Substitutions in a minibinder against a Bellilinea MoaD/ThiS family protein

The starting design was a 64-residue minibinder of four helices, set against a MoaD/ThiS family protein from Bellilinea. All structures and binding changes described here were computed, and none was measured.

Target sequence: MPKAVHRRKKEMAETIRVQISAPFEVPGQDTAGWVQLPAGSRVSDLLRLARPPLALRLLPVVVNGKTAGRRHVLQDGDRVVFLLPMSGG

Starting binder sequence: MSFEEIIYRYLQELTEEDFDEVLEMMKEEGLFEDEVERLMNEEDLDEETKIEILFELIMEILFQ

Backbone model:
């Protein structure tokens, strides 16, 4: 159980962890849904790693309940949810 | 707000760089080559027209 991010007061962390909810398998995601990224990573960097299907790559993601675009800078502990295409009915 | 409205508003907020990245993804997949090339290269299209065209292409990918 890695708890390194909470054990010390570090101002300059080199990696972050984001929790991903996706309808496809994400490389490197652990059983609790976490993926590690370099600090300063953006949604676009996450997409490059996760390689979602094209349809999902074209859409915004939801970060902590708010729509976020490709340039949004991810923070440690962010929850990222991929939108599922749904039309009325 | 409907899913379609969420996507349309997202497209309206894209920077030119983000717009180009979306087009590059479509180009890499070989989709809509003529329309994508037009959106990438034609300077005479106004921004609203570009967004409307891109929206239609995305809807076609998602639902057809």
């Amino acid at each position: 159980m890695p708890k390194a991010v909470h054990r010390r007061k570090k101002e300059m962390a080199e990696t972050i962890r984001v929790q991903i909810s996706a309808p496809f398998e994400v490389p490197g995601q652990d059983t609790a849904g976490w993926v590690q990224l370099p600090a300063g990573s953006r949604v676009s960097d996450l997409l490059r790693l996760a390689r979602p299907p094209l349809a999902l790559r074209l859409l915004p993601v939801v970060v902590n309940g708010k729509t976020a675009g490709r340039r949004h800078v991810l923070q440690d502990g962010d929850r990222v949810v991929f939108l599922l295409p749904m039309s009325g009915g | 707000m409907s899913f379609e409205e969420i996507i349309y508003r997202y497209l309206q907020e894209l920077t030119e760089e983000d717009f180009d990245e979306v087009l590059e993804m479509m180009k890499e997949e070989g989709l809509f080559e003529d329309e994508v090339e037009r959106l990438m290269n034609e300077e005479d299209l106004d921004e609203e027209t570009k967004i409307e065209i891109l929206f239609e292409l995305i809807m076609e990918i998602l639902f057809q």

From the binder's first helix, F3 rested on target L59 and L83 to P85, I7 on L59 and P60, and Y10 on P60 and G69. In the second helix, E17 and D18 formed salt bridges with target R71, E21 with R70, and E29 with R57. Binder M25, M26, L31 and I61 covered the target helix around L54 to L58, while L62 and F63 of the fourth helix reached the loop containing P85.

Each variant was made from, and compared with, the best design so far, called the baseline. Substituted positions always belong to the binder.

Variant 1. With E to K at position 4, predicted affinity was essentially unchanged. The glutamate, in the first helix, had only grazed target M86 and S87, and the lysine made no lasting contact. So marginal a position could apparently absorb a charge reversal. The baseline stayed as it was.

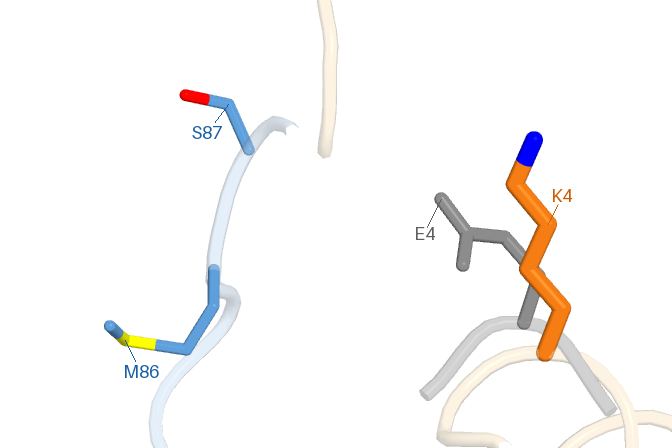
E to K at position 4 near target M86 and S87, with the old side chain gray, the new one orange and target residues blue. Here and below, any dashes link polar atoms that lie close in one sampled model; the text counts only contacts that most of the models share.

Variant 2. Combining E to P at position 33 with L to V at position 62 increased predicted affinity. Neither residue at 33 engaged the target, though proline can suit the beginning of a helix, here the third. The smaller valine kept leucine's packing on target L59 and P85 but lost A55. These contacts did not explain the gain, and neither substitution could be credited alone. Both entered the baseline.

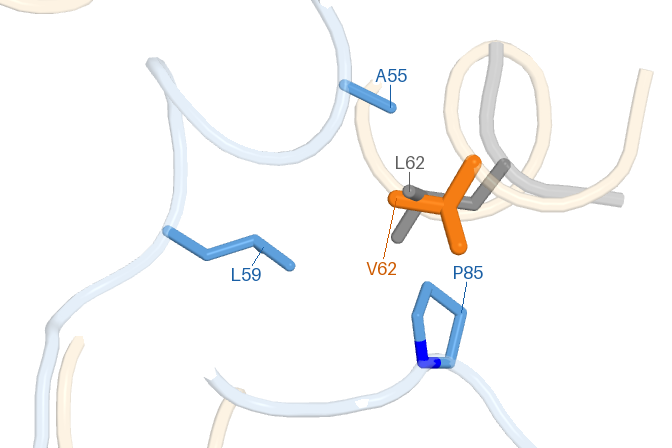
L to V at position 62, with target A55, L59 and P85.

Variant 3. Changing E to R at position 21 was predicted to be severely damaging. In the baseline, this second-helix glutamate bridged to target R70 and R71, whereas the variant could not be placed reliably on the target. A positive side chain facing two arginines probably turned attraction into repulsion. E21 was retained.

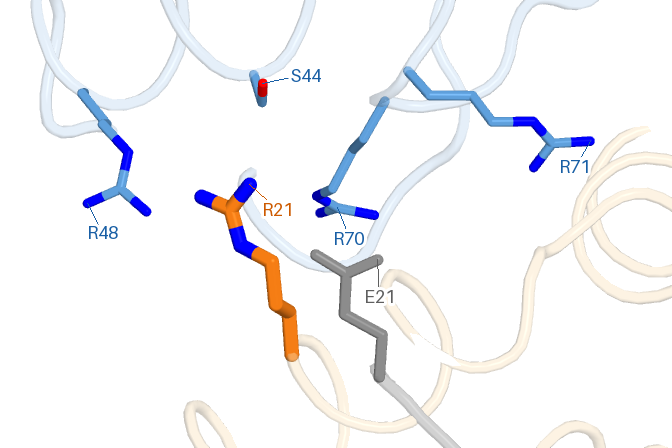
E to R at position 21, with target S44, R48, R70 and R71.

Variant 4. After V to M at position 22 and M to Y at position 26, the modelled interface deteriorated. Both original residues lightly touched target L58 from the second helix. The new methionine did no more, while the tyrosine packed against it. Extra bulk may have fitted poorly despite the added contact, though either substitution could have been responsible. Neither was kept.

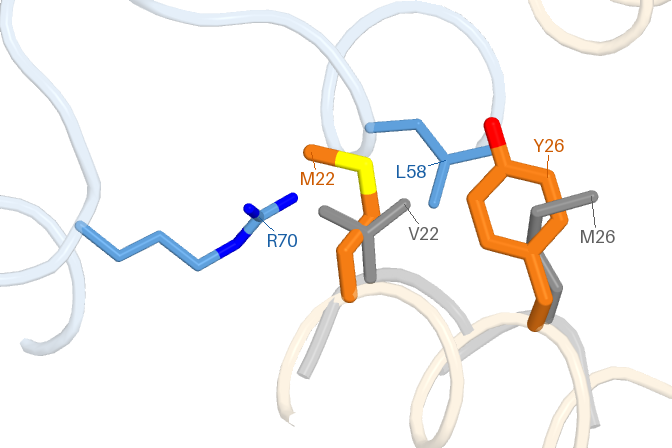
M to Y at position 26 and V to M at position 22, with target L58 and R70.

Variant 5. Pairing E to Q at position 4 with Y to F at position 10 decreased predicted affinity. E4 had skimmed the target's tail from M86 to G89, and Y10 had lain on P60, T67 and G69, but the variant's placement was uncertain. Since position 4 had accepted lysine, loss of the tyrosine hydroxyl was the likelier cause, although it was not tested alone. The baseline stood.

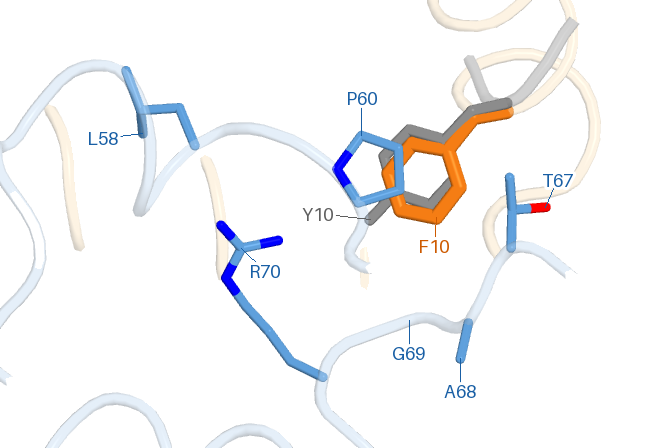
Y to F at position 10, with target L58, P60 and T67 to R70.

Variant 6. The substitutions F to Y at position 3 and E to R at position 4 caused a large fall in predicted affinity. F3 had nestled against target L59, L83, L84 and P85, while E4 was peripheral; no dependable binding geometry emerged for the variant. A hydroxyl may have been hard to accommodate in that nonpolar patch, though the arginine could also have contributed. Both were discarded.

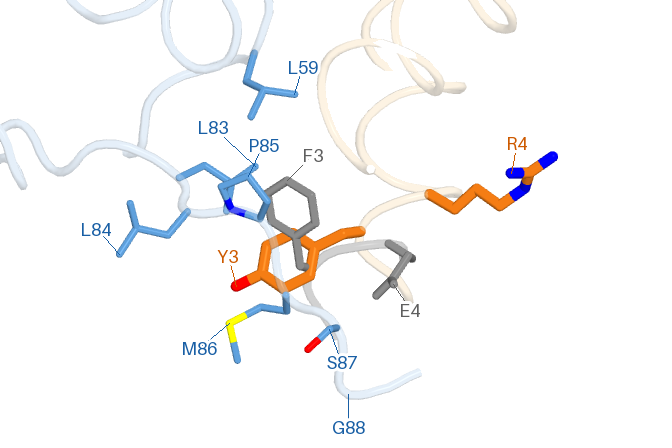
F to Y at position 3 and E to R at position 4, with target L59 and L83 to G88.

Variant 7. Together, M to A at position 25 and F to L at position 63 were predicted to be highly damaging. M25 had covered target L58, and F63 had lain along P85, M86 and S87. The variant had no well-defined position on the target. Shrinking two hydrophobic side chains plausibly removed too much packing, but their shares could not be separated. The baseline was kept.

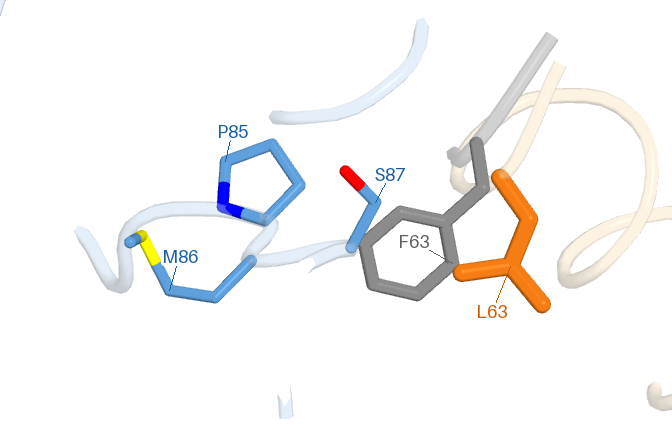
F to L at position 63, with target P85, M86 and S87.

Variant 8. With E to W at position 17 and V to R at position 62, the modelled interface deteriorated sharply. E17 had packed against target R71 and paired with its charge, while V62 sat on L59 and P85. The variant's contacts could not be trusted, but removing an acid from an arginine and putting a charge on a hydrophobic patch were both plausible liabilities. Neither substitution went forward.

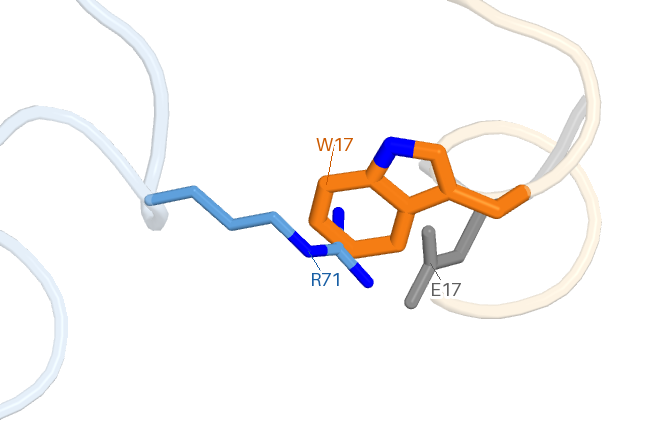
E to W at position 17 beside target R71, with the variant laid onto the baseline's pose.

Variant 9. Introducing Y to W at position 10 and E to W at position 21 lowered predicted affinity. W10 held on to target P60 but lost T67 and G69. W21 packed on R70 in place of glutamate's salt bridges to R70 and R71, and binder D18 also lost its bridge to R71. Aromatic packing seemed a poor exchange for these interactions, and the pair was dropped.

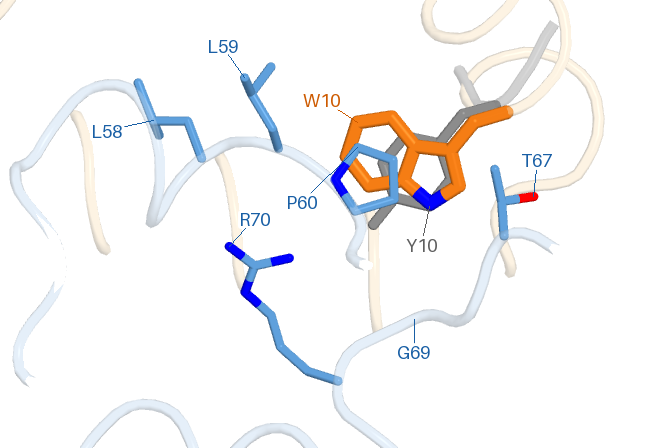
Y to W at position 10, with target L58, L59, P60, T67, G69 and R70.

Variant 10. Exchanging F to M at position 63 was predicted to be tolerated, with no clear gain. Methionine, flexible and still hydrophobic, kept target M86 and S87 but let go of P85. Elsewhere, binder L31 picked up target L54 and V62 picked up A55, while E17 stopped packing on R71. Gains and losses may have cancelled, and F63 remained in the baseline.

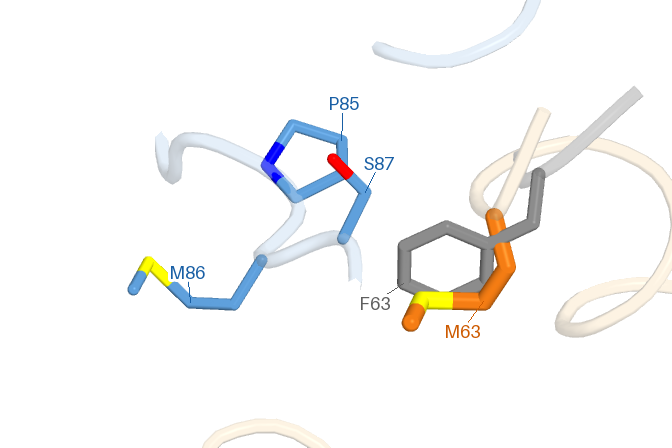
F to M at position 63, with target P85, M86 and S87.

Variant 11. On changing V to S at position 22, predicted affinity increased greatly. Valine had only brushed target L58, whereas serine formed a hydrogen bond with R70. Binder D18 added a backbone hydrogen bond to the same arginine, and in the fourth helix, binder I58 gained packing on target L58 and I61 on L54. A small polar side chain probably both satisfied R70 and let the surfaces settle together. This variant became the baseline.

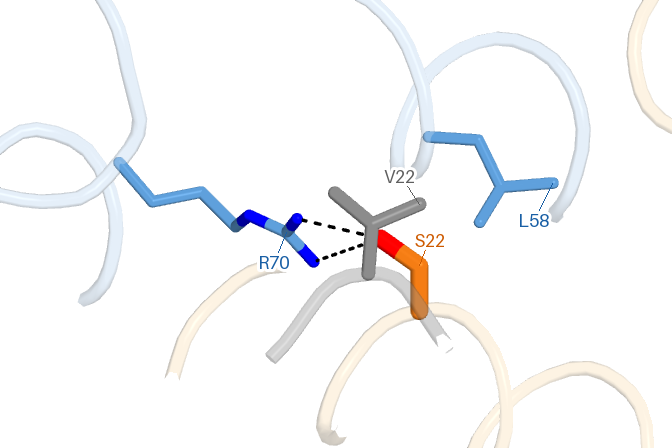
V to S at position 22, with target L58 and R70.

Variant 12. Substituting D to S at position 46 left predicted affinity about the same. This position lay in a binder loop, where neither side chain made a stable contact with the target, which probably explained the indifference. The substitution was not adopted.

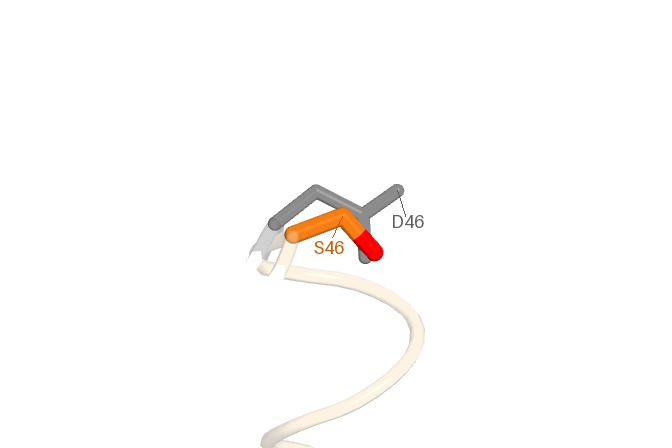
D to S at position 46, with no target residue close enough to be drawn.

Variant 13. When F to Y at position 3 was joined by E to R at position 21, predicted affinity dropped steeply. The baseline had F3 on the target's L59 and L83 to P85 patch and E21 bridged to R70; the variant found no convincing arrangement. Arginine at 21 had already been very damaging in the model by itself, so little could be learned about the tyrosine. Both were set aside.

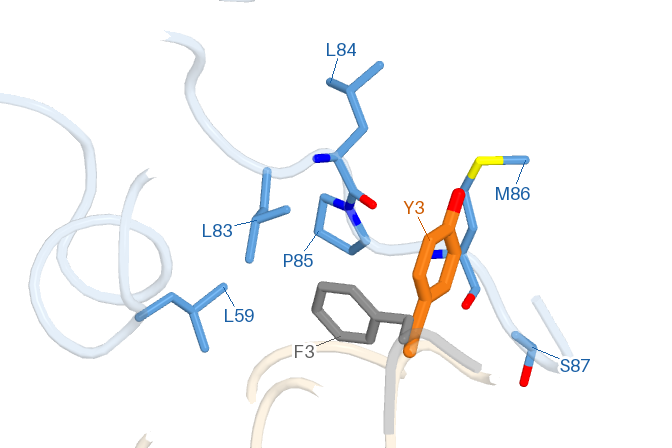
F to Y at position 3 with target L59 and L83 to S87, the variant laid onto the baseline's pose.

Variant 14. The single substitution E to K at position 21 made the modelled interface much worse. Lysine could not replace glutamate's salt bridge to target R70, and the binder's location became uncertain. With arginine and lysine behaving alike, positive charge was the likely problem. E21 stayed.

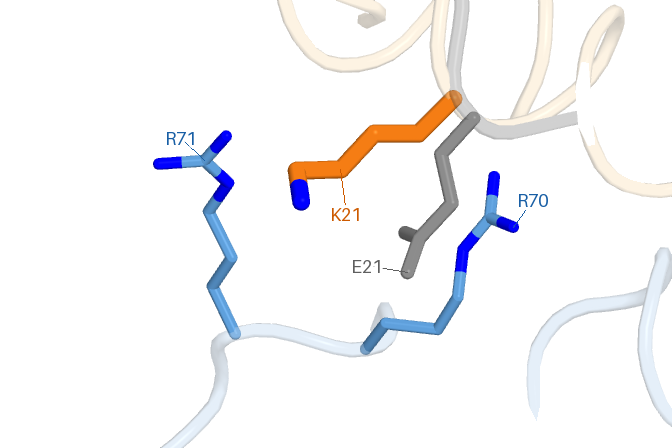
E to K at position 21 with target R70 and R71, the variant laid onto the baseline's pose.

Variant 15. Making E to N at position 4 and V to M at position 62 was predicted to be damaging. In this baseline, E4 formed a hydrogen bond with the backbone of target G88, which the shorter asparagine lost. Methionine kept P85 and reached A55 but gave up L59, which binder Y10 now touched. Either loss might have mattered, and the baseline was unchanged.

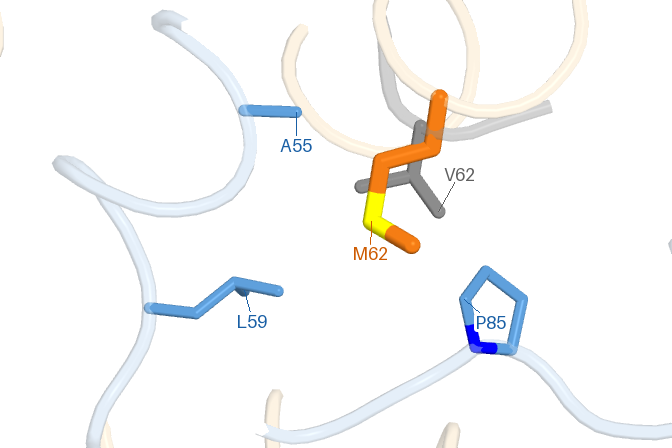
V to M at position 62, with target A55, L59 and P85.

Variant 16. With F to E at position 3 and E to Q at position 17, predicted affinity decreased greatly. Phenylalanine's broad packing on target L59 and L83 to P85 shrank to a slight touch on L84. Neutral glutamine lost the salt bridge and merely grazed R71. Binder I7 also came off target P60, and E29 lost its bridge to R57, suggesting a wider loosening. Neither substitution was retained.

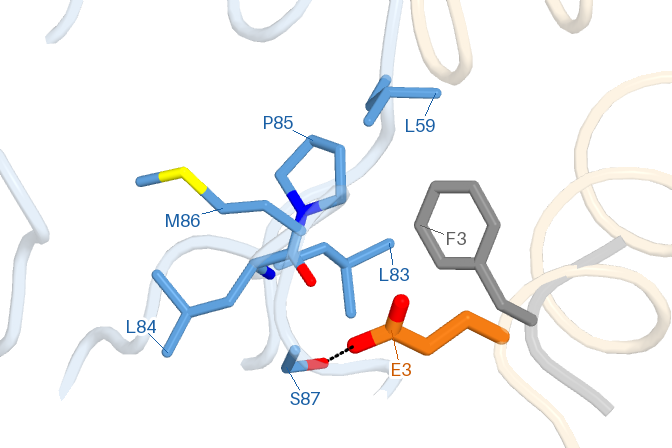
F to E at position 3, with target L59 and L83 to S87.

Variant 17. On its own, E to Y at position 17 was predicted to be strongly damaging. Glutamate had supplied both packing and a salt bridge to target R71, and with tyrosine no reliable complex was obtained. As the tryptophan and glutamine variants had also lacked the acid, negative charge appeared to be important here. The baseline kept E17.

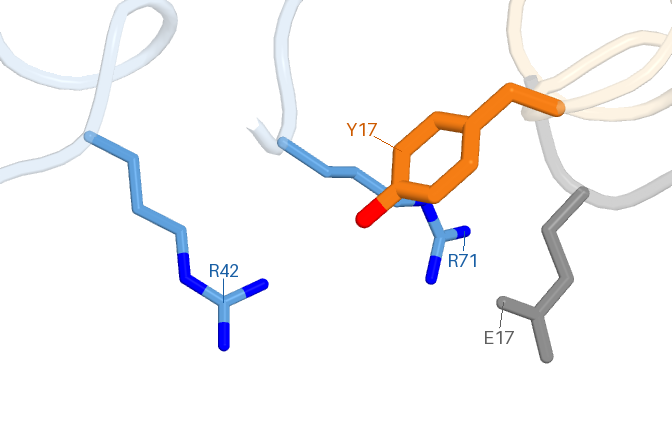
E to Y at position 17 with target R42 and R71, the variant laid onto the baseline's pose.

Variant 18. Combining Q to E at position 12 with M to I at position 26 improved the modelled interface. Position 12, in the first helix, made no persistent target contact before or after. Isoleucine packed on target L58 as methionine had, and binder V62 gained contact with A55. A compact branched side chain may have fitted more snugly, or the added acid may have suited the positively charged target, but neither effect was isolated. Both were carried forward.

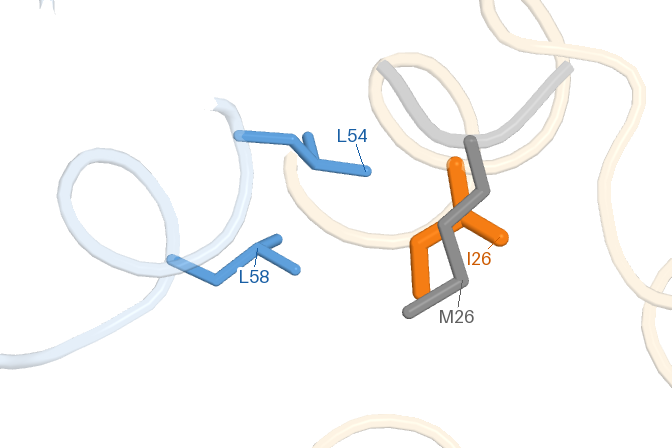
M to I at position 26, with target L54 and L58.

Variant 18 was the best design overall, with a confidently modelled interface and a predicted affinity far above that of the start. It carried E12, S22, I26, P33 and V62.

Final binder sequence: MSFEEIIYRYLEELTEEDFDESLEMIKEEGLFPDEVERLMNEEDLDEETKIEILFELIMEIVFQ

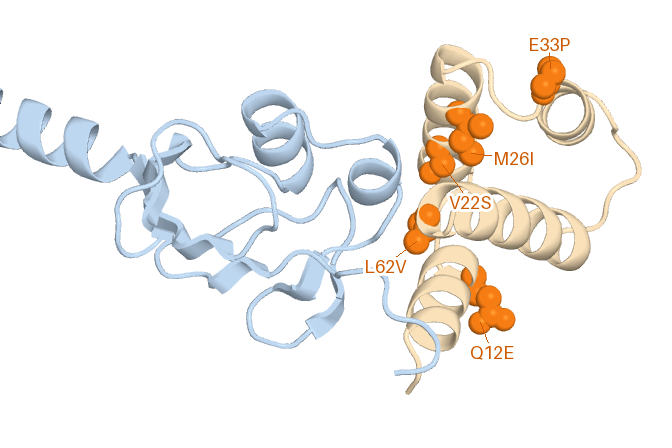
The whole final complex, with the target pale blue, the binder pale orange and side chains that differ from the start as orange spheres.

For this target, the predictions favored a hydrophobic face bordered by acids. Binder F3, I7, V62 and F63 covered the surface around target L59, P60 and P85, with Y10 extending to T67 and G69. Binder M25, I26, I58 and I61 gathered around target L58. Methionine was tolerated at 63, while the evidence for phenylalanine at 3, tyrosine at 10, methionine at 25, isoleucine at 26 and valine at 62 came only from paired substitutions.

The clearest predicted preferences lay opposite target R70 and R71: glutamates at 17 and 21, accompanied by D18, and a small hydrogen-bonding serine at 22. Binder E29 supplied a further acid for target R57. The predictions argued against positive charge at 21 and an aromatic at 17 and, less directly, against polar or charged groups at 3 and 62 and extra bulk at 22 or 26.